# Replacements in a nanobody designed against a Streptomyces deaminase

The target was the cytidine and deoxycytidylate deaminase zinc-binding region from Streptomyces.

Target sequence: MYAPDRAQDLRWIQRAIDLAALCPPAPGAYSVGAVIVGEDGTELASGYSRATGPREHAEEVALAQLPQDDPRLAGATIYSSLEPCSQRSASRTPCARRILEAGIPRVVIAWREPSLFVDDCVGYEQLVEAGVVVVELPDRVSFVVATIMEGVAMSDSDRSQRVDALLNGLPEALPSPQVRAKLRLAAGLTQQDVADAVGVKRVAVTRWELGQTSPRRPHRENYLRLLKGLADRFPEAAKADEGTPTPASDSRGSG

Starting nanobody, numbered sequentially along the chain: EVQLVESGGGLVQPGGSLTLSCAASGSTSIFARMAWYRQAPGKKRELVAGIYIKGFTTYMDSVKGRFTISRDNAKNSVYLQMNSLRAEDTAVYYCTAREVDNPRGSFYTYWGQGTLVTVSS

Here is the predicted structure of the unmutated complex.
């Protein structure tokens, strides 16, 4: 049995983050670093996005340096600055699947991939369901975000927009469905008013306020900004979870 | 204590078939991964095939289409069906089983003693 302590995991994840800084710029692509470490604590291989080709991911660059059947991989840990991908173009194997094929028992990640850049981020879940040990070390998320943004080759305006979207996608919970409705009613707004402001059909807002569906990108950001503004103006309506009585409303747009 | 016991090895002619079996004893848990490795004389040990708890399988390139790995979780057993055997498949075959400790972020791999497969005319 080999189980690196937290200090070793932090040291190796930082190496993976530092490797991400070497990635060639590419429009709309993540800059990721990866390191494969043996059971004895030695570096077996390392890689970074696009090191050997314009579409190569860090994990596959690192794995390509070793035979797939290398017996040392059975005791290895792979460190990646970002969650291994679960989807790629039809001609390329996802990195989560490459890790399974290699028989690597342990994966350490700095950042579980945000949904804003990949709509179907299931690499973590695929690895866990297969029985791979997955350790998250979120202590370094700010460094990962900065490195990812430095590696994106796009206009200054596009880059600023993507940084804003990434930061807004970090965990900030929407108010509960009950609070969403209470805030709207406190403001005297109809569900149609909210739908128009957010850019959705009224039925979507109805379902959001009933908790039947959740807002998704790109509408989630606009809805969150609206609800935060309403919470600032109607703080009593924001308190549904504390047992505080709902304030009386002098107008409403019920649907 | 977990123990892995391989069986089914032996002498077979080229083009023949063998089924390797490996039974685990002393475990109360289902293994996250079971796999077969082999080591030919003068060569490094290599991964032949692996199977995960939910049935995802992997194979080295030279055995794809000829070998099939399977597992029976109720019997704590893993099997390797080897068809169209070639001289280069001659090796000692080792069964492995991986146990995981998710709360501690750790794992342990058990190894069998090996079973010899000889492909010779």
């Amino acid at each position: 049995m080999y189980a690196p302590d937290r200090a070793q995991d932090l040291r190796w994840i930082q190496r993976a983050i530092d490797l991400a800084a070497l990635c060639p710029p590419a429009p709309g692509a993540y800059s990721v670093g990866a390191v494969i470490v043996g059971e004895d604590g030695t570096e077996l291989a390392s890689g970074y996005s696009r090191a050997t080709g314009p579409r190569e991911h860090a994990e596959e660059v690192a794995l390509a340096q070793l035979p797939q059947d290398d017996p040392r991989l059975a005791g290895a840990t792979i460190y990646s600055s970002l969650e291994p991908c679960s989807q790629r173009s039809a001609s390329r194997t996802p990195c989560a699947r490459r890790i399974l094929e290699a028989g690597i028992p342990r994966v350490v990640i700095a950042w579980r991939e945000p949904s804003l850049f990949v709509d179907d981020c299931v690499g973590y879940e695929q690895l866990v369901e297969a029985g791979v040990v997955v350790v998250e070390l979120p202590d370094r998320v700010s460094f990962v975000v900065a490195t990812i943004m430095e590696g994106v080759a796009m206009s200054d305006s596009d880059r600023s927009q993507r940084v804003d979207a990434l930061l807004n996608g970090l965990p900030e919970a929407l108010p509960s469905p009950q609070v969403r409705a209470k805030l709207r009613l406190a403001a005297g707004l109809t569900q149609q008013d909210v739908a128009d402001a957010v850019g959705v059909k009224r039925v979507a807002v109805t379902r959001w306020e009933l908790g039947q569906t959740s807002p998704r990108r790109p509408h989630r950001e606009n809805y969150l900004r609206l609800l935060k503004g309403l919470a600032d103006r109607f703080p009593e309506a924001a308190k549904a979870d504390e047992g505080t009585p709902t304030p009386a409303s002098d107008s409403r747009g019920s649907g | 204590e977990v123990q892995l016991v391989e069986s089914g090895g032996g002498l077979v002619q080229p083009g023949g078939s063998l089924t390797l079996s490996c039974a685990a004893s002393g475990s109360t848990s289902i293994f996250a991964r079971m796999a077969w490795y082999r080591q030919a004389p003068g060569k490094k040990r290599e991964l032949v095939a692996g199977i995960y708890i939910k049935g995802f399988t992997t194979y080295m390139d030279s055995v794809k289409g000829r070998f099939t790995i399977s597992r029976d979780n109720a019997k704590n057993s893993v099997y390797l069906q080897m068809n169209s055997l070639r001289a280069e498949d001659t090796a000692v075959y080792y069964c492995t089983a991986r146990e995981v400790d998710n709360p501690r972020g750790s794992f342990y791999t058990y190894w069998g003693q090996g079973t010899l497969v000889t492909v010779s005319s």

Every structure and effect reported here was computed from a predicted interface, not measured.

## Trial 1: Arg33 to Leu and Gly105 to Asp

Our model estimated that Arg33 to Leu with Gly105 to Asp greatly diminished binding. In the starting nanobody, Arg33 in CDR1 grazed target Gly103, and the backbone of Gly105 in CDR3 formed a hydrogen bond with target Arg106. The variant could not be placed reliably on the target, so its contacts could not show which replacement mattered. The starting nanobody remained the working design.

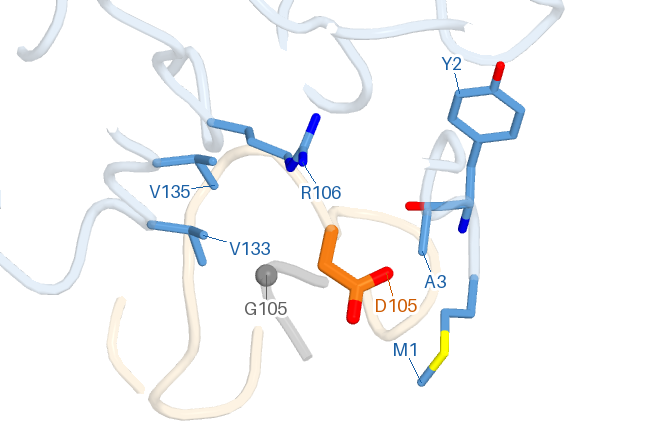
Gly105 to Asp is overlaid on the earlier pose near target Ala3, Arg106 and Val135, with the old residue gray, the new one orange and the target blue. Only one of the repeated predictions is pictured each time, with dashes for its possible hydrogen bonds; a bond that most other predictions lack is treated as absent in the text.

## Trial 2: Asn102 to Gln and Pro103 to Glu

With Asn102 to Gln and Pro103 to Glu engineered into CDR3, the target was predicted to find the nanobody a tighter partner. Asn102 had only brushed target Val132 and Val133, whereas Gln102 lay against target Val128 and Val133 and hydrogen-bonded to the backbone of Val132 and Val134. Pro103 had made no lasting contact, and Glu103 just reached target Arg207. Binder Ser106 also gained contact with target Met1.

Glutamine's extra methylene plausibly brought its amide within reach of the target backbone, although the two replacements were not separated. Both entered the working design.

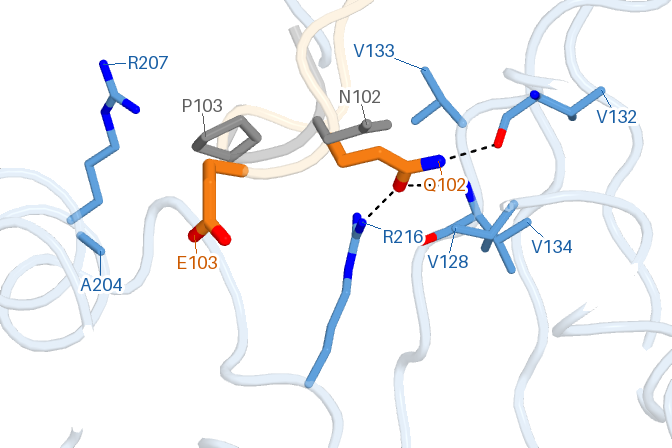
Asn102 to Gln and Pro103 to Glu are shown in the new pose with target Val128, Val132, Val133, Val134 and Arg207.

## Trial 3: Ile53 to Val and Val100 to Thr

Ile53 to Val with Val100 to Thr gave a binder predicted to be on par with the working design. Either residue at position 53 in CDR2 merely skimmed target Glu129 and Ala130. In CDR3, Thr100 rested on target Val133 as the similarly shaped valine had, while Gln102 lost its hydrogen bond to the backbone of target Val132. These conservative replacements appeared tolerable, but neither was kept.

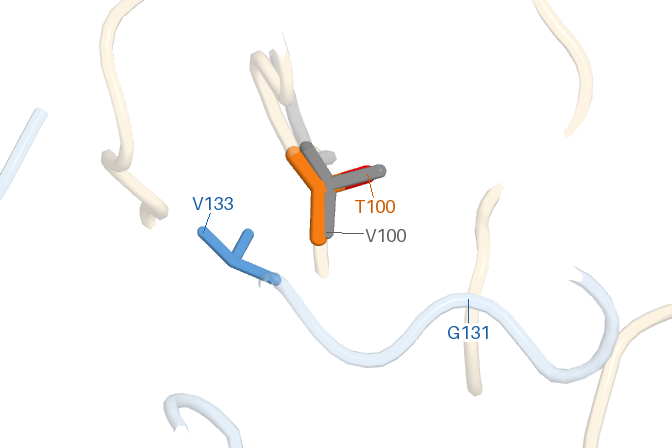
Val100 to Thr is shown in the new pose beside target Gly131 and Val133.

## Trial 4: Gln102 to Asn and Tyr108 to Glu

The variant carrying Gln102 to Asn and Tyr108 to Glu was modelled as a weaker binder than the working design. Shortening residue 102 removed its packing and both hydrogen bonds, leaving faint contact with target Val132, Val133 and Val134. Further along CDR3, Glu108 kept the tyrosine's contact with target Met1 and added a hydrogen bond to its backbone. The lost contacts pointed to the shorter reach of asparagine, though a cost from the new charge at 108 could not be excluded. Both replacements were discarded.

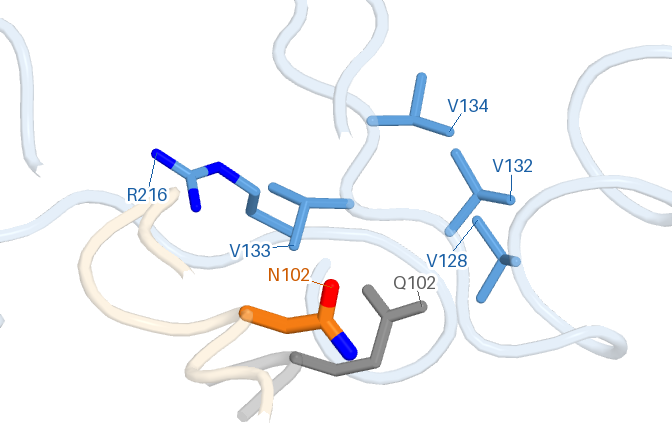
Gln102 to Asn is shown with target Val128, Val132, Val133 and Val134.

## Trial 5: Thr58 to Ser

In the prediction, Thr58 to Ser seemed favorable to binding when placed in the working design. Thr58 in CDR2 had leaned on target Glu101, and serine preserved that contact while adding a hydrogen bond to the same residue's backbone. Removing the methyl group may have freed the hydroxyl to approach at a better angle. Ser58 was carried forward.

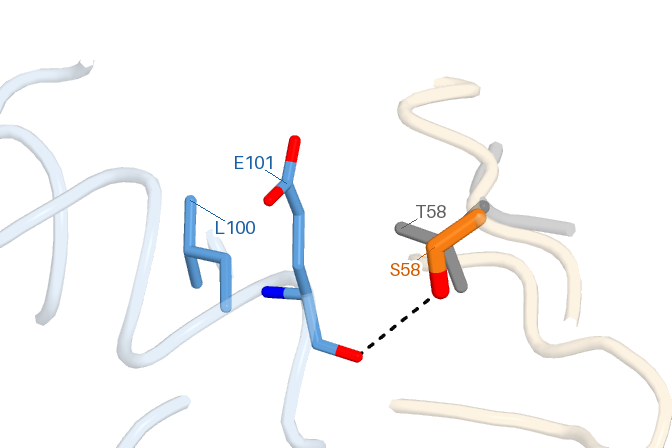
Thr58 to Ser is shown next to target Leu100 and Glu101.

## Trial 6: Tyr52 to Glu and Ser106 to Thr

Our model estimated that Tyr52 to Glu with Ser106 to Thr sharply reduced binding. Tyr52 in CDR2 had packed against target Leu100 and Ala130 and hydrogen-bonded to the Leu100 backbone. Glutamate retained only the Ala130 contact. In CDR3, residue 106 exchanged marginal contacts with target Ala3 and Val133 for a hydrogen bond to the backbone of target Tyr2. Putting a charge in place of an aromatic ring on a nonpolar patch seemed the likelier source of harm. The working design was unchanged.

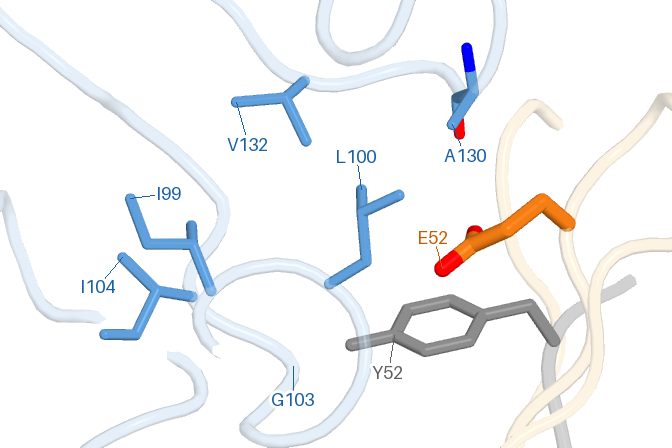
Tyr52 to Glu is shown among target Ile99, Leu100, Ala130 and Val132.

## Trial 7: Ser58 to His and Arg98 to Tyr

If given Ser58 to His and Arg98 to Tyr, the nanobody was expected to be a much looser partner for the target. His58 maintained both the packing and the hydrogen bond with target Glu101. Tyr98 in CDR3 stayed against target Pro105 but lacked the arginine's hydrogen bonds to the backbone of target Ala74 and Gly103. Those missing bonds, or the difficulty of accommodating either new ring, might have contributed, but the contacts did not settle the cause. Neither replacement was adopted.

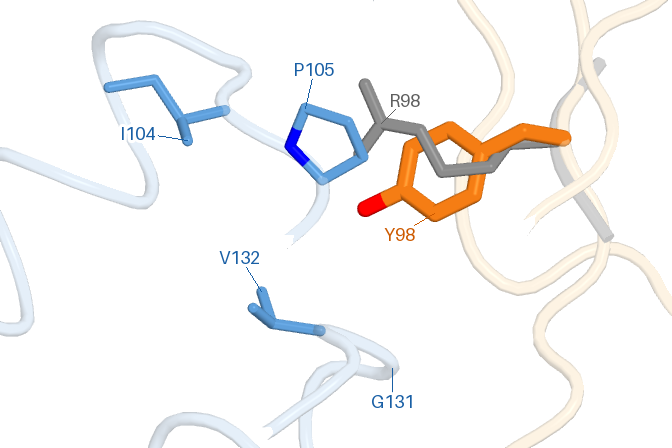
Arg98 to Tyr is shown in the new pose near target Ile104, Pro105, Gly131 and Val132.

## Trial 8: Arg98 to Asn and Gln102 to Pro

The Arg98 to Asn and Gln102 to Pro variant was computed to bind more weakly than the working design. Asn98 kept the contact with target Pro105 and the bond to Ala74, but not the bond to Gly103. Pro102, which has no side-chain amide and restricts the backbone, made no persistent contact.

The nanobody also moved on the target. Its Arg33, Tyr37 and Arg45 gained contacts with target Gly103, Ala74 and Pro71, respectively, while its Ala32, Val100 and Gly105 lost theirs with target Gly131, Val133 and Arg106. This suggested that CDR3 had loosened its hold on the target's strands, and the pair was dropped.

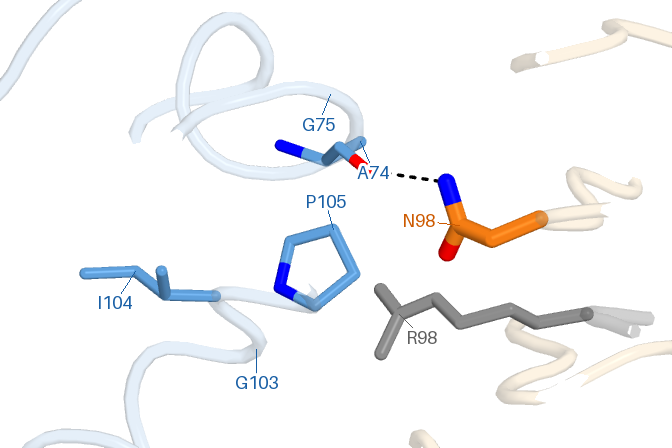
Arg98 to Asn is shown with target Ala74, Gly103 and Pro105.

## Trial 9: Ile53 to Arg and Val100 to Ala

Ile53 to Arg with Val100 to Ala left the binder about level with the working design in predicted affinity. Despite its length and charge, Arg53 only grazed target Glu129, Ala130 and Gly131, remaining as peripheral as isoleucine. Ala100 reduced the valine's packing on target Gly131 and Val133 to a light touch, and binder Gln102 no longer packed against Val133. Unless opposing effects cancelled, neither position depended much on its side chain. The working design stood.

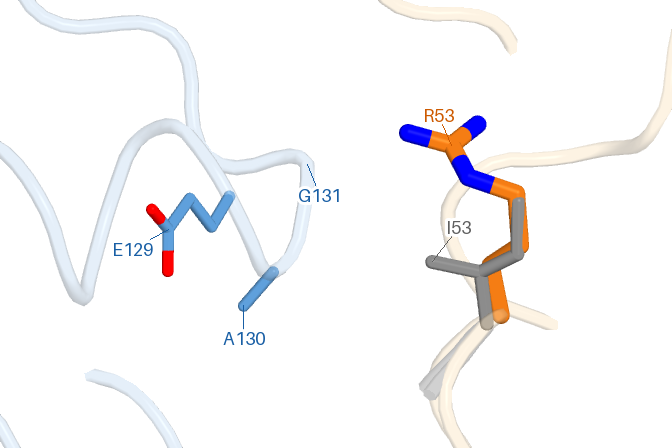
Ile53 to Arg is shown beside target Glu129, Ala130 and Gly131.

## Trial 10: Val100 to Trp and Phe107 to His

As modelled, Val100 to Trp with Phe107 to His seemed strongly unfavorable to binding. Trp100 still covered target Gly131 and Val133. His107, also in CDR3, retained the phenylalanine's contacts with target Gly75, Pro105 and Arg106 and added a main-chain hydrogen bond with target Tyr2. The contacts therefore did not explain the decline. Tryptophan may have been too bulky, or histidine too polar for the surface around Pro105. Neither was retained.

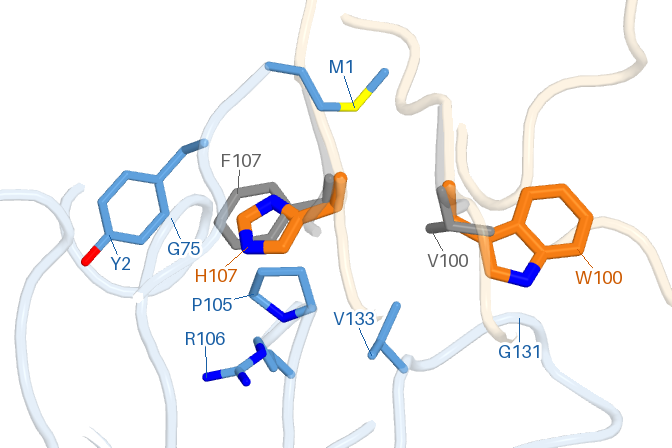
Val100 to Trp and Phe107 to His are shown in the new pose with target Tyr2, Gly75, Pro105, Arg106, Gly131 and Val133.

## Trial 11: Tyr52 to Trp and Gln102 to Leu

Our model estimated that Tyr52 to Trp with Gln102 to Leu diminished binding. Trp52 preserved the tyrosine's interactions and additionally reached target Gly103 and Val132. Leu102 sat against target Val133 and bonded through its backbone to target Arg207, but lost the glutamine's contact with Val128 and hydrogen bond to Val134. Binder Val100 also lost its packing on target Val133, and binder Gly105 its bond to target Arg106. A less securely held CDR3 may have outweighed any benefit of the larger ring. Both replacements were set aside.

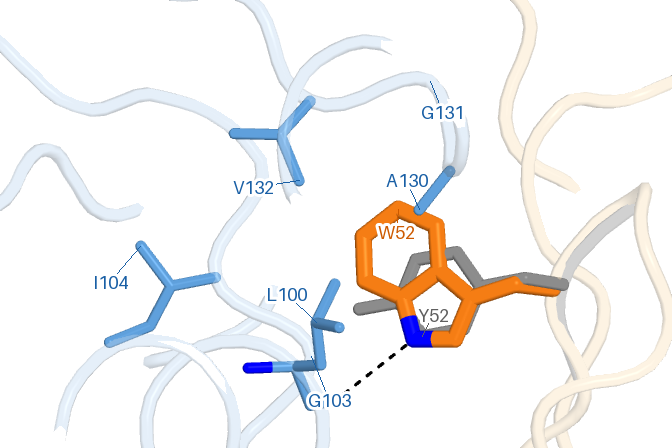
Tyr52 to Trp is shown in the new pose among target Leu100, Gly103, Ala130 and Val132.

## Trial 12: Gly105 to Glu and Tyr108 to Arg

Once Gly105 to Glu and Tyr108 to Arg were built in, the target was predicted to find the nanobody a tighter partner. Glu105 kept the glycine's backbone hydrogen bond to target Arg106 and formed salt bridges with target Arg6 and Arg106. It also packed against target Val135 and Thr213 and bonded to the backbone of Ser214, although it lay near the like-charged target Asp9. Arg108 rested on target Met1 as tyrosine had, and binder Gln102 gained contact with target Arg216.

The new contacts suggested, without isolating it, a benefit from pairing an acid with two arginines. The loss in trial 1 might therefore have reflected aspartate's shorter reach or the accompanying Leu33, more than negative charge at 105. Glu105 and Arg108 joined the working design.

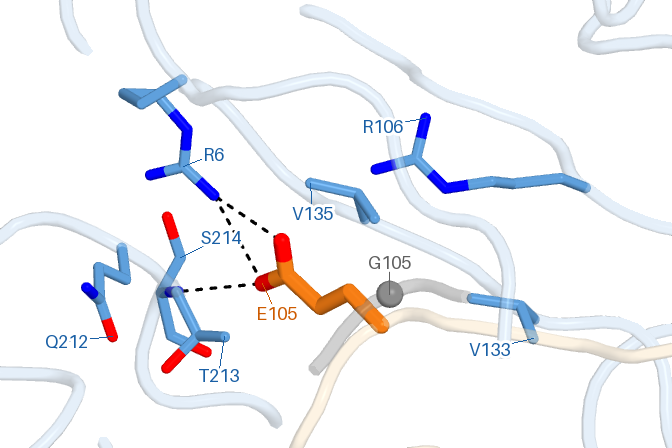
Gly105 to Glu is shown in the new pose with target Arg6, Arg106, Val135, Thr213 and Ser214.

## Trial 13: Arg98 to Leu

Arg98 to Leu yielded a binder expected to roughly match the working design. Leucine stayed on target Pro105 but gave up the hydrogen bond to target Gly103, while binder Thr109 gained one to the backbone of target Ala74. Elsewhere, Val100 lost its packing on target Gly131, Gln102 its bond to target Val134, and Glu105 its salt bridge with target Arg106. Arginine's hydrogen bonding at 98 thus appeared dispensable here, making it doubtful as the sole explanation for trials 7 and 8. Arg98 was retained.

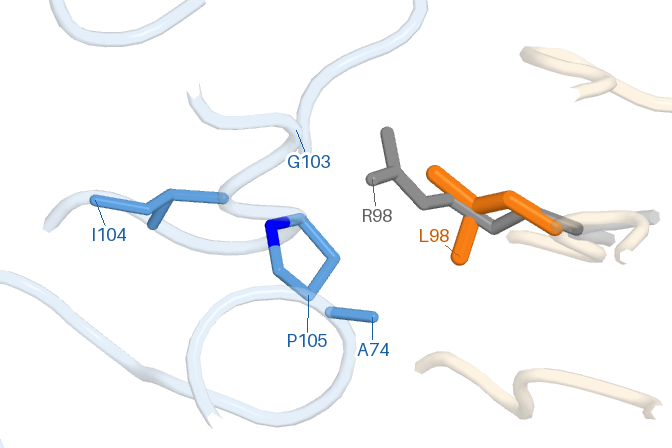
Arg98 to Leu is shown near target Ala74, Gly103, Ile104 and Pro105.

## Trial 14: Ser58 to Thr and Phe107 to Pro

The Ser58 to Thr and Phe107 to Pro variant was predicted to be a far weaker binder than the working design. Beforehand, Ser58 had contacted target Glu101, by now without its hydrogen bond. Phe107 had nestled among target Tyr2, Gly75, Pro105 and Arg106, sharing a main-chain hydrogen bond with Tyr2. No dependable arrangement of the new complex emerged. Threonine reversed an earlier favorable replacement, and proline removed both an aromatic ring and a backbone NH, so both may have contributed. Neither was kept.

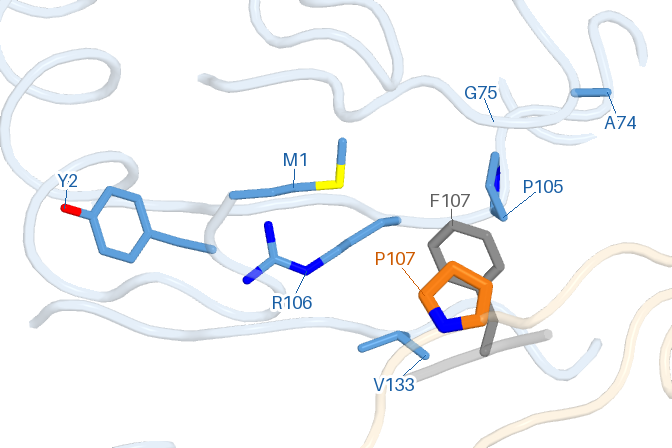
Phe107 to Pro is shown with target Tyr2, Gly75, Pro105 and Arg106.

## Trial 15: Tyr52 to Ile and Ile53 to Val

Placed in the working design, Tyr52 to Ile with Ile53 to Val seemed highly unfavorable to predicted binding. Ile52 contacted target Ala130 but lost both interactions with target Leu100, and Val53 lost the faint contacts with target Glu129 and Ala130. Binder Arg33 traded its packing on target Gly103 for a bond to the Leu100 backbone. Gln102 also parted from target Arg216, and Glu105 lost its salt bridge with target Arg106. Because Val53 had been tolerated in trial 3, removal of the tyrosine was the more probable cause. The pair was rejected.

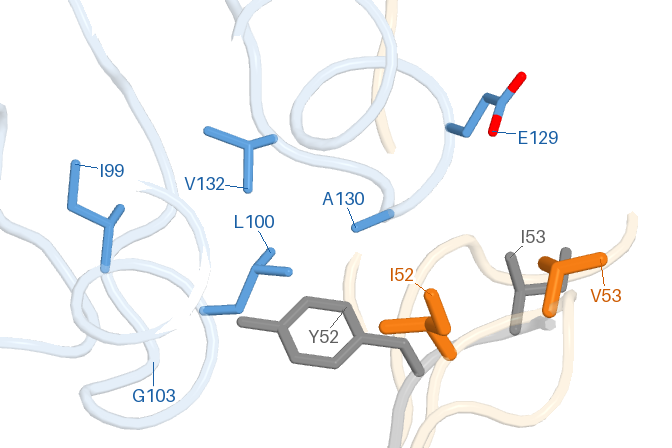
Tyr52 to Ile and Ile53 to Val are shown with target Leu100, Gly103, Glu129 and Ala130.

## The final design and the target's preferences

The best design combined Thr58 to Ser, Asn102 to Gln, Pro103 to Glu, Gly105 to Glu and Tyr108 to Arg. Its interface was modelled with confidence, and it was predicted to bind far better than the starting nanobody.

Final sequence: EVQLVESGGGLVQPGGSLTLSCAASGSTSIFARMAWYRQAPGKKRELVAGIYIKGFTSYMDSVKGRFTISRDNAKNSVYLQMNSLRAEDTAVYYCTAREVDQERESFRTYWGQGTLVTVSS

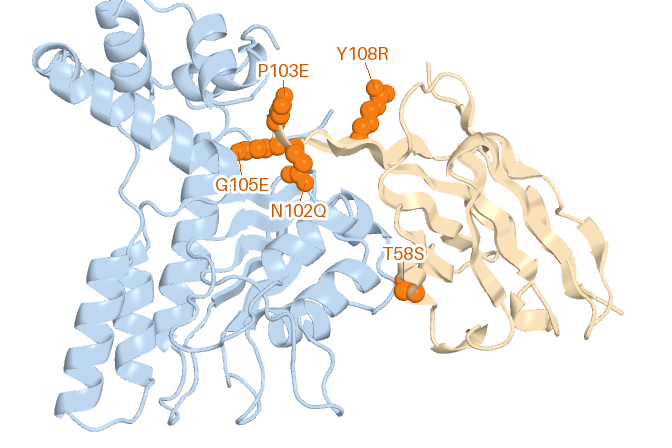
The final complex is shown with the target pale blue, the nanobody pale orange and the side chains that differ from the start as orange spheres.

The predictions favored a binder with two aromatic anchors: Tyr52 against target Leu100 and Ala130, and Phe107 against target Gly75, Pro105 and Arg106. They also favored polar CDR3 side chains with enough reach, namely glutamine at 102 for the target backbone around Val132 and Val134, and glutamate at 105 for target Arg6 and Arg106. These preferences were inferred from paired replacements, and only the advantage of serine over threonine at 58 was isolated. Glu103 and Arg108 belonged to favorable pairs, but their own contributions were unresolved.

Binder position 53 tolerated valine or arginine, 100 tolerated threonine or alanine, and 98 tolerated a leucine that still covered target Pro105. The predictions disfavored variants with glutamate or isoleucine at 52, histidine or proline at 107, or asparagine, proline or leucine at 102. With less certainty about the residue responsible, they also argued against bulky rings at 58, 98 and 100, and against combining Leu33 with Asp105.